The target is an octanoyltransferase from Alphaproteobacteria.

Target sequence: MVEWIISSGLTAHADAVALMEDRVAQIHAGQAPEAVWLVEHPPLYTAGTSARPQDLLDARFPVHQTGRGGQYTYHGPGQRVAYVMLDLNRRGRDVRAFVGQLEGWVIDALASFGVSGQIREGRVGVWVPRPDKPPLPDGQMREDKIAAIGVKLRRWVSFHGIAVNVDPDLSHYGGIVPCGISGHGVTSLVDLGLPVGMADLDVALRQGFARTFG

Starting binder sequence: GVDDIPFPESLTDDELEEFLDRAIERAEEDGDDDLVDLLEDPDIDWELEFGAPDDDGDEEYYTLEVRRPSDGDRARVSYSKSTGLRMTLFKN

The predicted pose of the binder on its target:
């Protein structure tokens, strides 16, 4: 049985990290059930191991150093974070299969709102084609990221998970610079013109989870 | 070379072991005896991170954090298509 926990209001990033660390240890020890924890964070940036100081254009929000690979990312109100703590010893010890399930879960939830989320080889996350926007300089169709996926595994118990943009202030992504020469943007359910709230997404995620993870 | 490790299509116990074996080979070629001793230690603890968030072109990566319980020495072994294999030893 997977425990579903939905926090009201904004959860401090440090509190979320501490809670995940404790739950992962308890799951591994057989002392707590698997869990999905739905939160929102106050505005913040996280810095991966490849983040460079020049890529932080506007340090108006707290920056949390992390051990993950990659560069900067953003969390804030209007973005639903789902922390996924599952025991892959029971579910299958395959990281790529697990990530594929997370991707499929997000795509399933987005489909309930008529959004066709896409997976792209070599790019992690869920993307939405934007034929309504100018193409990239090389002529490729522009795509915007609507969901981020990042996981950690400790002794085959997962933590972290997904972040889905419902109605965040997308201008806050402008406080960080990706290292790429050209870029796809970011979007949200509301930016796509959909009248979707956080609770609507939560319902879709819960129903989709049952279909994806059983 | 070793830096051209193919990006695995699945990542199970066997692929993680092969990834570590290739990291050991690279450390041997580099002459980093301390890193080789750490990576070959049968009692190492590990944590895996997968994913890559950014605004643009979120490149897939693997980061394996390895710790030797006896002395607390650690290594970070990461791989992506753009960076190749990167390794860092952290002595406690």
């Amino acid at each position: 049985m997977v425990e579903w926990i939905i926090s009201s209001g904004l959860t401090a990033h440090a509190d979320a990290v501490a809670l995940m660390e404790d739950r992962v240890a308890q799951i591994h020890a057989g002392q707590a059930p698997e869990a999905v924890w739905l939160v929102e964070h106050p505005p913040l940036y996280t810095a991966g191991t490849s983040a460079r100081p020049q890529d932080l254009l506007d340090a108006r929000f707290p920056v949390h150093q992390t051990g993950r690979g990659g560069q900067y990312t953003y969390h804030g109100p209007g973005q639903r974070v789902a922390y996924v703590m599952l025991d892959l010893n029971r579910r299958g010890r395959d990281v790529r299969a697990f990530v594929g399930q997370l991707e499929g879960w997000v795509i399933d939830a987005l489909a309930s709102f008529g959004v066709s989320g896409q997976i792209r080889e070599g790019r992690v996350g869920v993307w939405v084609p934007r034929p309504d926007k100018p193409p990239l300089p090389d002529g490729q169709m522009r795509e915007d990221k609507i969901a981020a996926i990042g996981v950690k595994l400790r002794r085959w118990v997962s933590f972290h998970g997904i972040a889905v943009n419902v109605d965040p202030d997308l201008s806050h992504y402008g406080g960080i610079v990706p290292c790429g020469i050209s870029g796809h943007g970011v979007t949200s359910l509301v930016d796509l013109g959909l009248p979707v709230g956080m609770a609507d997404l939560d319902v879709a995620l819960r129903q989709g989870f049952a279909r994806t993870f059983g | 070379g070793v830096d051209d490790i193919p990006f695995p299509e699945s990542l199970t116990d066997d692929e993680l072991e092969e990834f570590l074996d290739r990291a050991i080979e690279r450390a041997e070629e580099d002459g980093d005896d301390d890193l080789v001793d750490l990576l070959e230690d049968p009692d190492i603890d590990w944590e895996l991170e997968f994913g890559a968030p950014d605004d643009d072109g979120d490149e897939e990566y693997y980061t394996l954090e390895v710790r030797r319980p006896s002395d607390g020495d650690r290594a970070r072994v990461s791989y992506s298509k753009s960076t190749g294999l990167r390794m860092t030893l952290f002595k406690n």

All structures and changes in binding described here were predicted by computation, not measured.

## Design 1: L48V/E60W

Binder L48, in the first strand, packed against target V95 and L153 and shared a backbone hydrogen bond with L153. Binder E60, in the following loop, formed a salt bridge with target R96 and touched G122 and V124.

The design ranked lower than the starting binder, which remained the baseline. No reliable bound structure emerged, so the new contacts were unknown. Shortening the leucine or removing the charge could each have hurt.

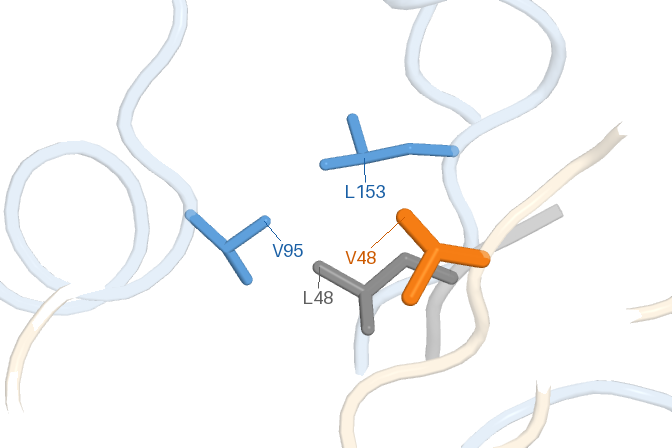
L48V near target V95 and L153, with the old side chain in gray, the new one in orange and target residues in blue. Throughout, dashed lines are the polar contacts of just the one model drawn; a bond that most other predictions lack is treated as absent in the text.

## Design 2: E49R/F50Y

In the binder's first strand, E49 lay against target R68 and K152, hydrogen bonding to the R68 backbone. Its neighbor F50 touched target V95, R96 and V99 and paired its backbone with V151.

The ranking barely moved, and neither edit was kept. R49 bonded to the target's G67 backbone but sat near the like charge of K152, while Y50 retained only V99. The contacts do not readily explain why this was tolerated.

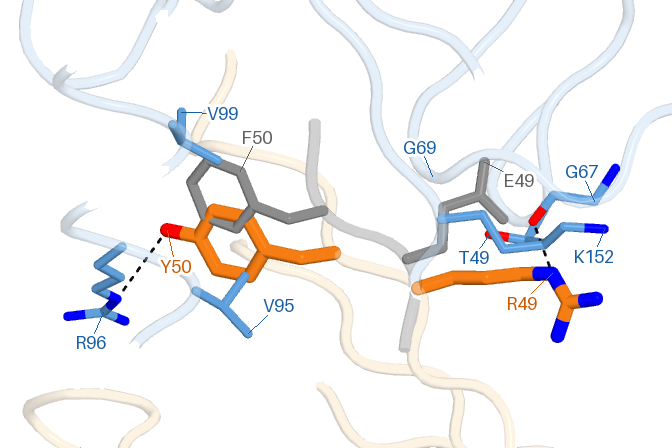
E49R/F50Y with target G67, V95, R96, V99 and K152.

## Design 3: E49W

Binder E49, the strand glutamate beside target R68 and K152, was replaced by tryptophan.

This design ranked far higher and became the baseline. W49 gave up the hydrogen bond to target R68 but spread across G67, R68, V151, K152 and H160. The broad indole ring probably covered this surface better than glutamate could. Arginine and lysine have long hydrocarbon stems, so a positively charged patch can also welcome an aromatic partner.

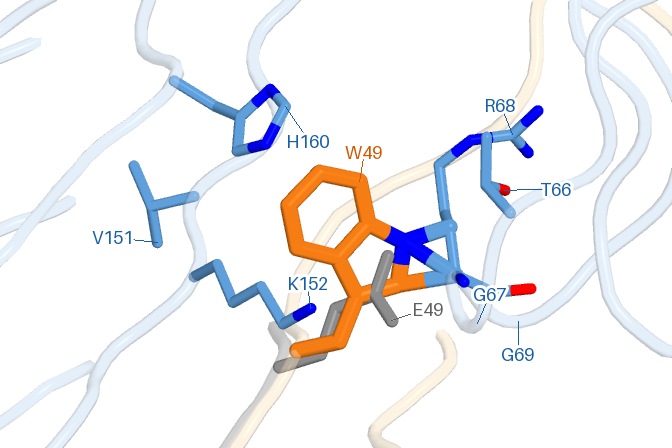
E49W among target G67, R68, V151, K152 and H160.

## Design 4: G57D

Binder G57, in the loop between the first two strands, only grazed target R123.

Aspartate left the rank about the same and was not carried forward. D57 merely brushed target R123 and I181, which suggests that its charge found no firm partner.

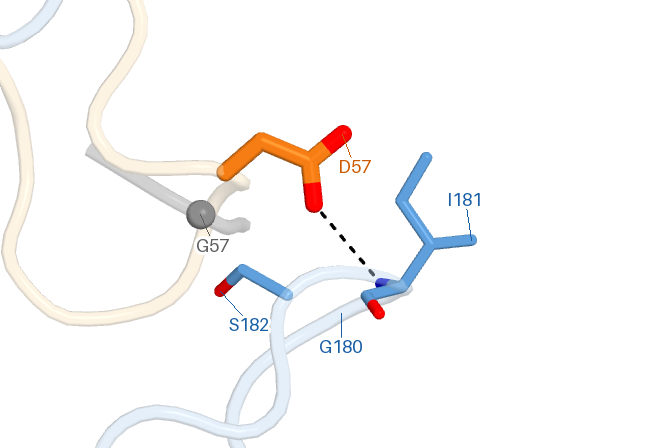
G57D near target G180, I181 and S182.

## Design 5: E65N

Binder E65, in the second strand, had only marginal contact with target G67.

The design ranked level with the baseline, so glutamate stayed. N65 was similarly peripheral, and side-chain length and charge seemed to matter little here.

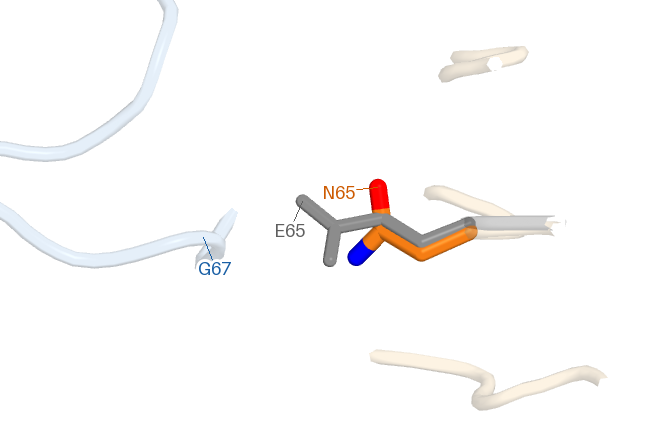
E65N beside target G67.

## Design 6: G57V/D58Y

While binder G57 hardly met the target, its loop neighbor D58 formed a salt bridge with target K145, rested on W127 and shared a backbone hydrogen bond with V124.

The pair ranked lower and was dropped. V57 skimmed target I181, and Y58 traded the aspartate's interactions for contact with R123. Those losses may explain the result, although a branched valine could also have restricted the loop's shape.

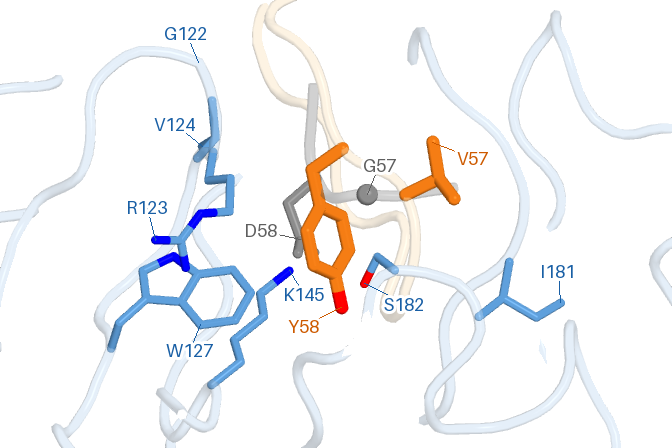
G57V/D58Y with target R123, V124, W127, K145 and I181.

## Design 7: P53D/D55M

In the same binder loop, P53 rested against target G70 and Q71. D55 touched target Q71, Y72 and I176 and hydrogen bonded to the Y72 backbone.

Together the edits ranked higher, and both joined W49 in the baseline. D53 bonded to the target's Q71 backbone and, through its own backbone, to K145. M55 settled against the largely nonpolar target residues Y173, I176 and I181. Elsewhere, the backbone of binder F7 gained a bond to target R96. New hydrogen bonds, hydrophobic packing or both may have helped; neither edit was tested alone.

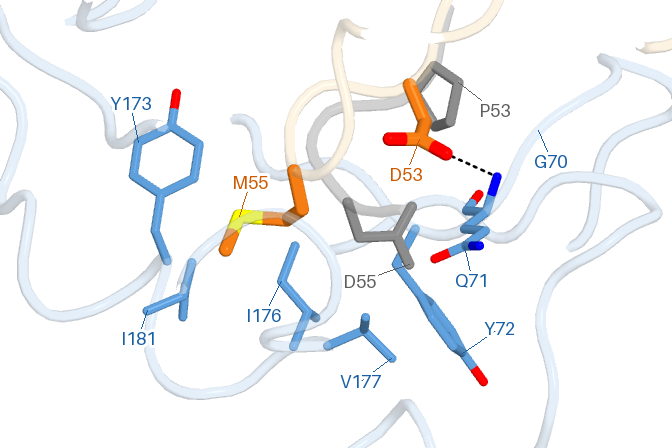
P53D/D55M with target G70, Q71, Y72, Y173, I176 and I181.

## Design 8: W49D/G57W

Binder W49 covered target G67, R68, V151, K152 and H160, whereas loop residue G57 lightly touched V124, W127 and K145.

The result ranked far lower, leaving the baseline unchanged. D49 reached only target R68 and K152, while W57 found W127 and H184. Losing the ring at 49 was the likely cost, given design 3, though W57 may have contributed.

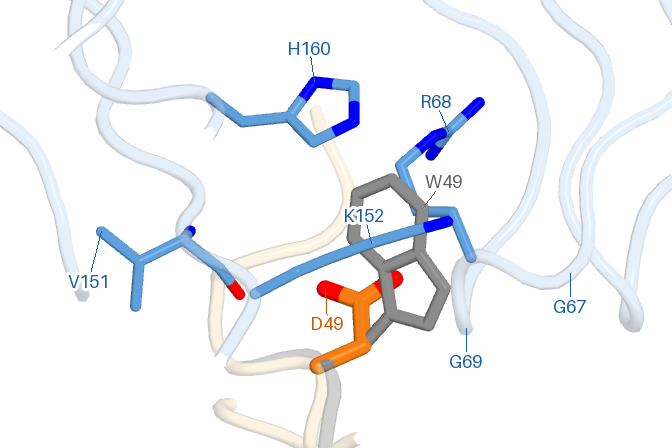
W49D among target G67, R68, V151, K152 and H160.

## Design 9: D54Y/E59Q

Binder loop residue D54 touched and hydrogen bonded to target Y173. Further along the loop, E59 had no consistent partner.

These edits ranked far lower and were discarded. Y54 lay against target T73, Y173 and V186 without the hydrogen bond, and Q59 grazed G122 and R123. Binder F7 and P8 also lost their backbone bonds to target R96. Extra bulk apparently did not make up for lost polar interactions or the removal of two negative charges.

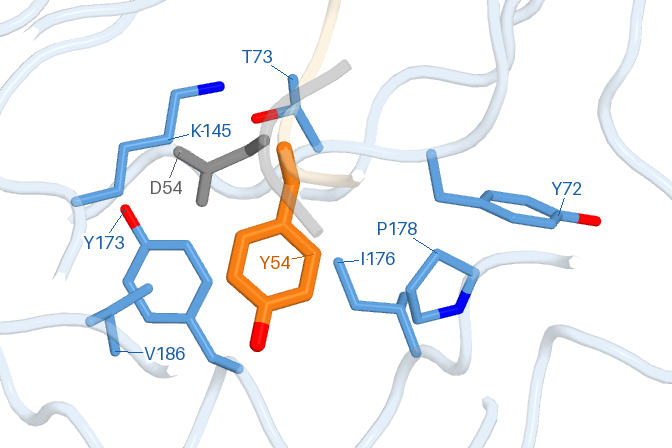
D54Y near target T73, K145, Y173 and V186.

## Design 10: F50V/D54N

On the binder's first strand, F50 contacted target V95, R96, V99 and V124; in the loop, D54 bonded to target Y173.

Ranking far lower, this design was set aside. V50 kept its backbone pairing with target V151 but no longer reached R96 or V124. N54 left Y173 and made a backbone bond to target K145. Valine probably underfilled the phenylalanine's site, but the lost charge at 54 may also have mattered.

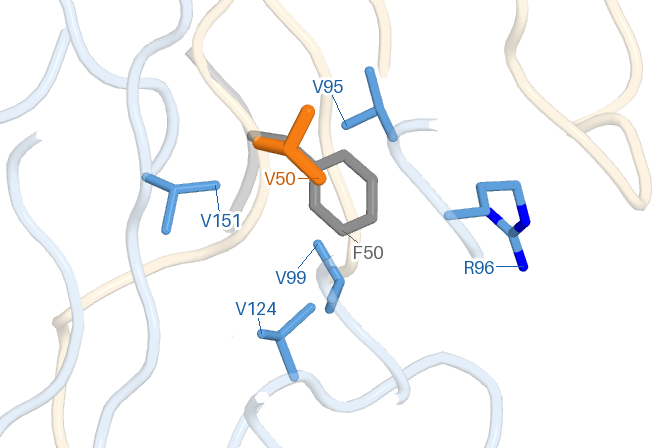
F50V with target V95, R96, V99, V124 and V151.

## Design 11: D56S

Binder D56 sat in the loop, in faint contact with target C179 and G180.

The serine version ranked far lower and was not kept. S56 touched target P178 and C179 and hydrogen bonded to their backbones, while binder F7 lost its bond to target R96. The local contacts do not explain so large a fall; aspartate may have contributed through its charge or the loop's shape.

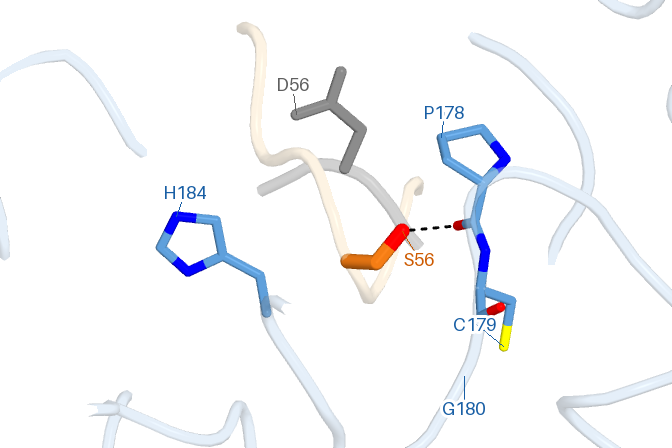
D56S near target P178, C179, G180 and H184.

## Design 12: E47Q

Binder E47, in the first strand, formed salt bridges with target K152 and R154, although it also lay near the target's negatively charged E21.

With glutamine the design ranked far lower, so E47 stayed. Q47 still touched both basic residues and hydrogen bonded to R154, but the salt bridges were gone. Because glutamine is nearly the same size as glutamate, the comparison points to charge as the important property.

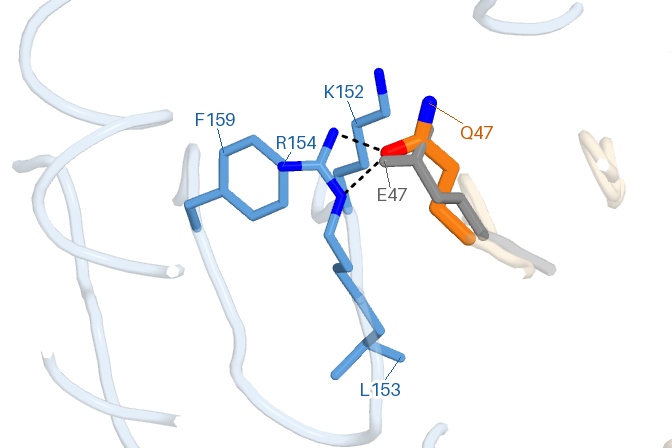
E47Q beside target K152, L153, R154 and F159.

## Design 13: D13R/M55D

In the binder's first helix, D13 formed a salt bridge with target R93 and a hydrogen bond with W156. Loop residue M55 leaned on target Y173, I176 and I181.

This combination ranked far lower and was dropped. R13 made a backbone bond with target R93 but placed like charges together, and D55 touched only Y173. Both repulsion and reduced nonpolar contact were plausible causes.

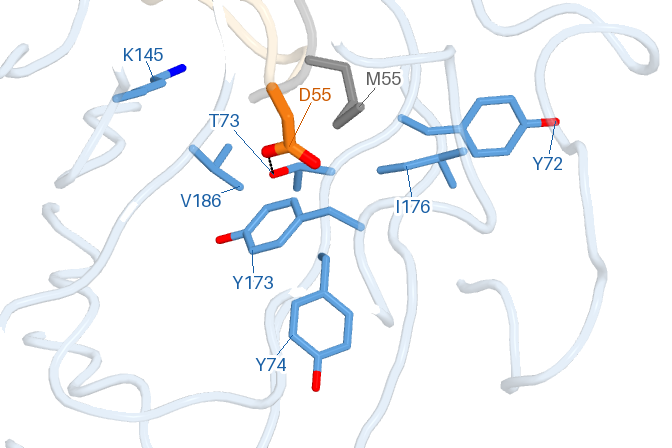
M55D with target Y72, T73, Y74, Y173 and I176.

## Design 14: F50Q/E60K

The ring of binder F50 sat among target V95, R96, V99 and V124, and binder E60 paired with the charge of that same R96.

The design ranked far lower, and the baseline held. The complex could not be modelled with confidence. Chemically, a polar glutamine among valines and a lysine facing arginine both seem unfavorable, but their effects could not be separated.

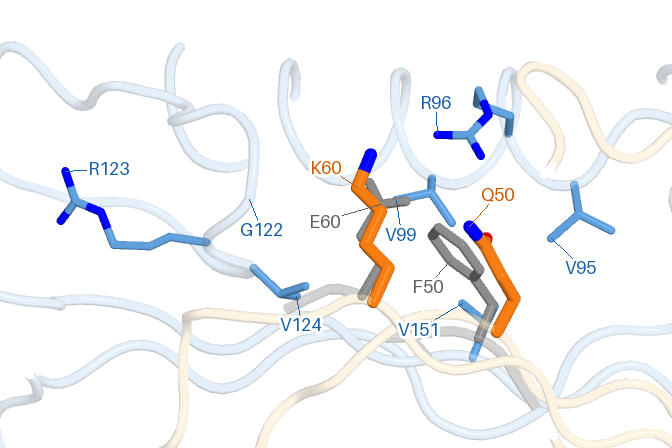
F50Q/E60K with target V95, R96, V99, G122 and V124.

## Design 15: M55D/Y61F

Binder M55 contacted target Y173, I176 and I181, while Y61, in the binder's second strand, lay over target R68 and G69.

The pair ranked lower and was not adopted. F61 kept the tyrosine's contacts and added target G70, whereas D55 touched only Q71. Leaving the nonpolar patch was a likely cost, though removal of the tyrosine hydroxyl could not be excluded.

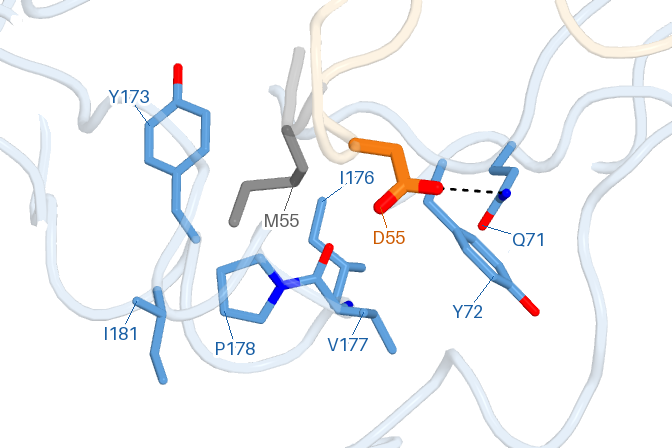
M55D near target Q71, Y173, I176 and I181.

## Design 16: W49Y

Tyrosine replaced binder W49, which had spanned target G67, R68, V151, K152 and H160.

This single edit ranked far lower, and tryptophan was retained. Y49 held on to target G67, R68 and K152 but missed V151 and H160. Binder F7, P8 and L11 also lost backbone bonds to target R96 or D94. An aromatic ring alone seemed insufficient without the indole's greater reach.

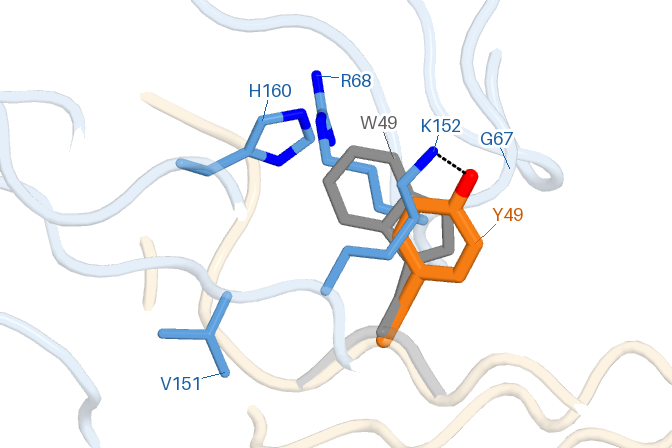
W49Y among target G67, R68, V151, K152 and H160.

## Design 17: M55S/D58G

In the binder loop, M55 occupied the target's Y173, I176 and I181 patch, and D58 by now formed a salt bridge with target R123.

The design ranked higher, and both edits entered the baseline. S55 touched target Q71 and hydrogen bonded to the backbones of Y72 and I176, while G58 paired its backbone with target V124. Binder D54 gained bonds to the target's Y72 and Y74 backbones and a salt bridge with K145. Smaller residues may have let the loop settle closer, though neither edit can be credited alone. The same D54 contacts had appeared in designs 12 and 15, so they did not guarantee a higher rank.

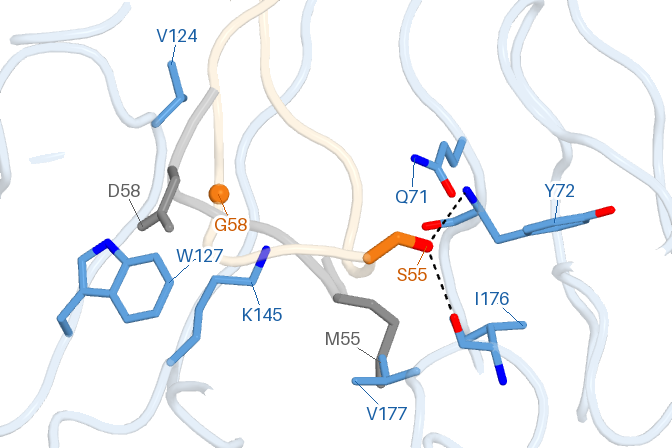
M55S/D58G with target Q71, Y72, V124, K145 and I176.

## What the predictions favored

Design 17 was the best overall. It carried E49W/P53D/D55S/D58G relative to the start, ranked far higher than that binder and had a confidently predicted interface.

Final binder sequence: GVDDIPFPESLTDDELEEFLDRAIERAEEDGDDDLVDLLEDPDIDWELWFGADDSDGGEEYYTLEVRRPSDGDRARVSYSKSTGLRMTLFKN

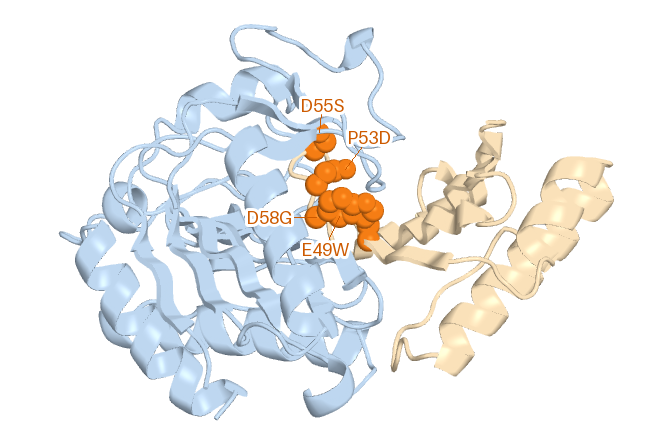
The final complex, with the target in pale blue, the binder in pale orange and side chains that differ from the start as orange spheres.

The predictions favored a binder strand paired with the target backbone at V151 and L153. Along it, the clearest preferences were a negative charge at 47, facing target K152 and R154, and tryptophan at 49, reaching from R68 to H160. Paired edits suggested keeping hydrophobic L48 and F50 against the patch around target V95, and acidic D13 and E60 opposite target R93 and R96.

In the binder loop, the favored combination was aspartate at 53, 54 and 56, serine at 55 and glycine at 57 and 58, with hydrogen bonds running largely to the target's backbone. Binder position 65 tolerated asparagine. The predictions argued against shrinking the strand's hydrophobic side chains, neutralizing E47 or D56, and, less certainly, placing positive charges at 13 or 60 or bulky residues at 54, 57 or 58.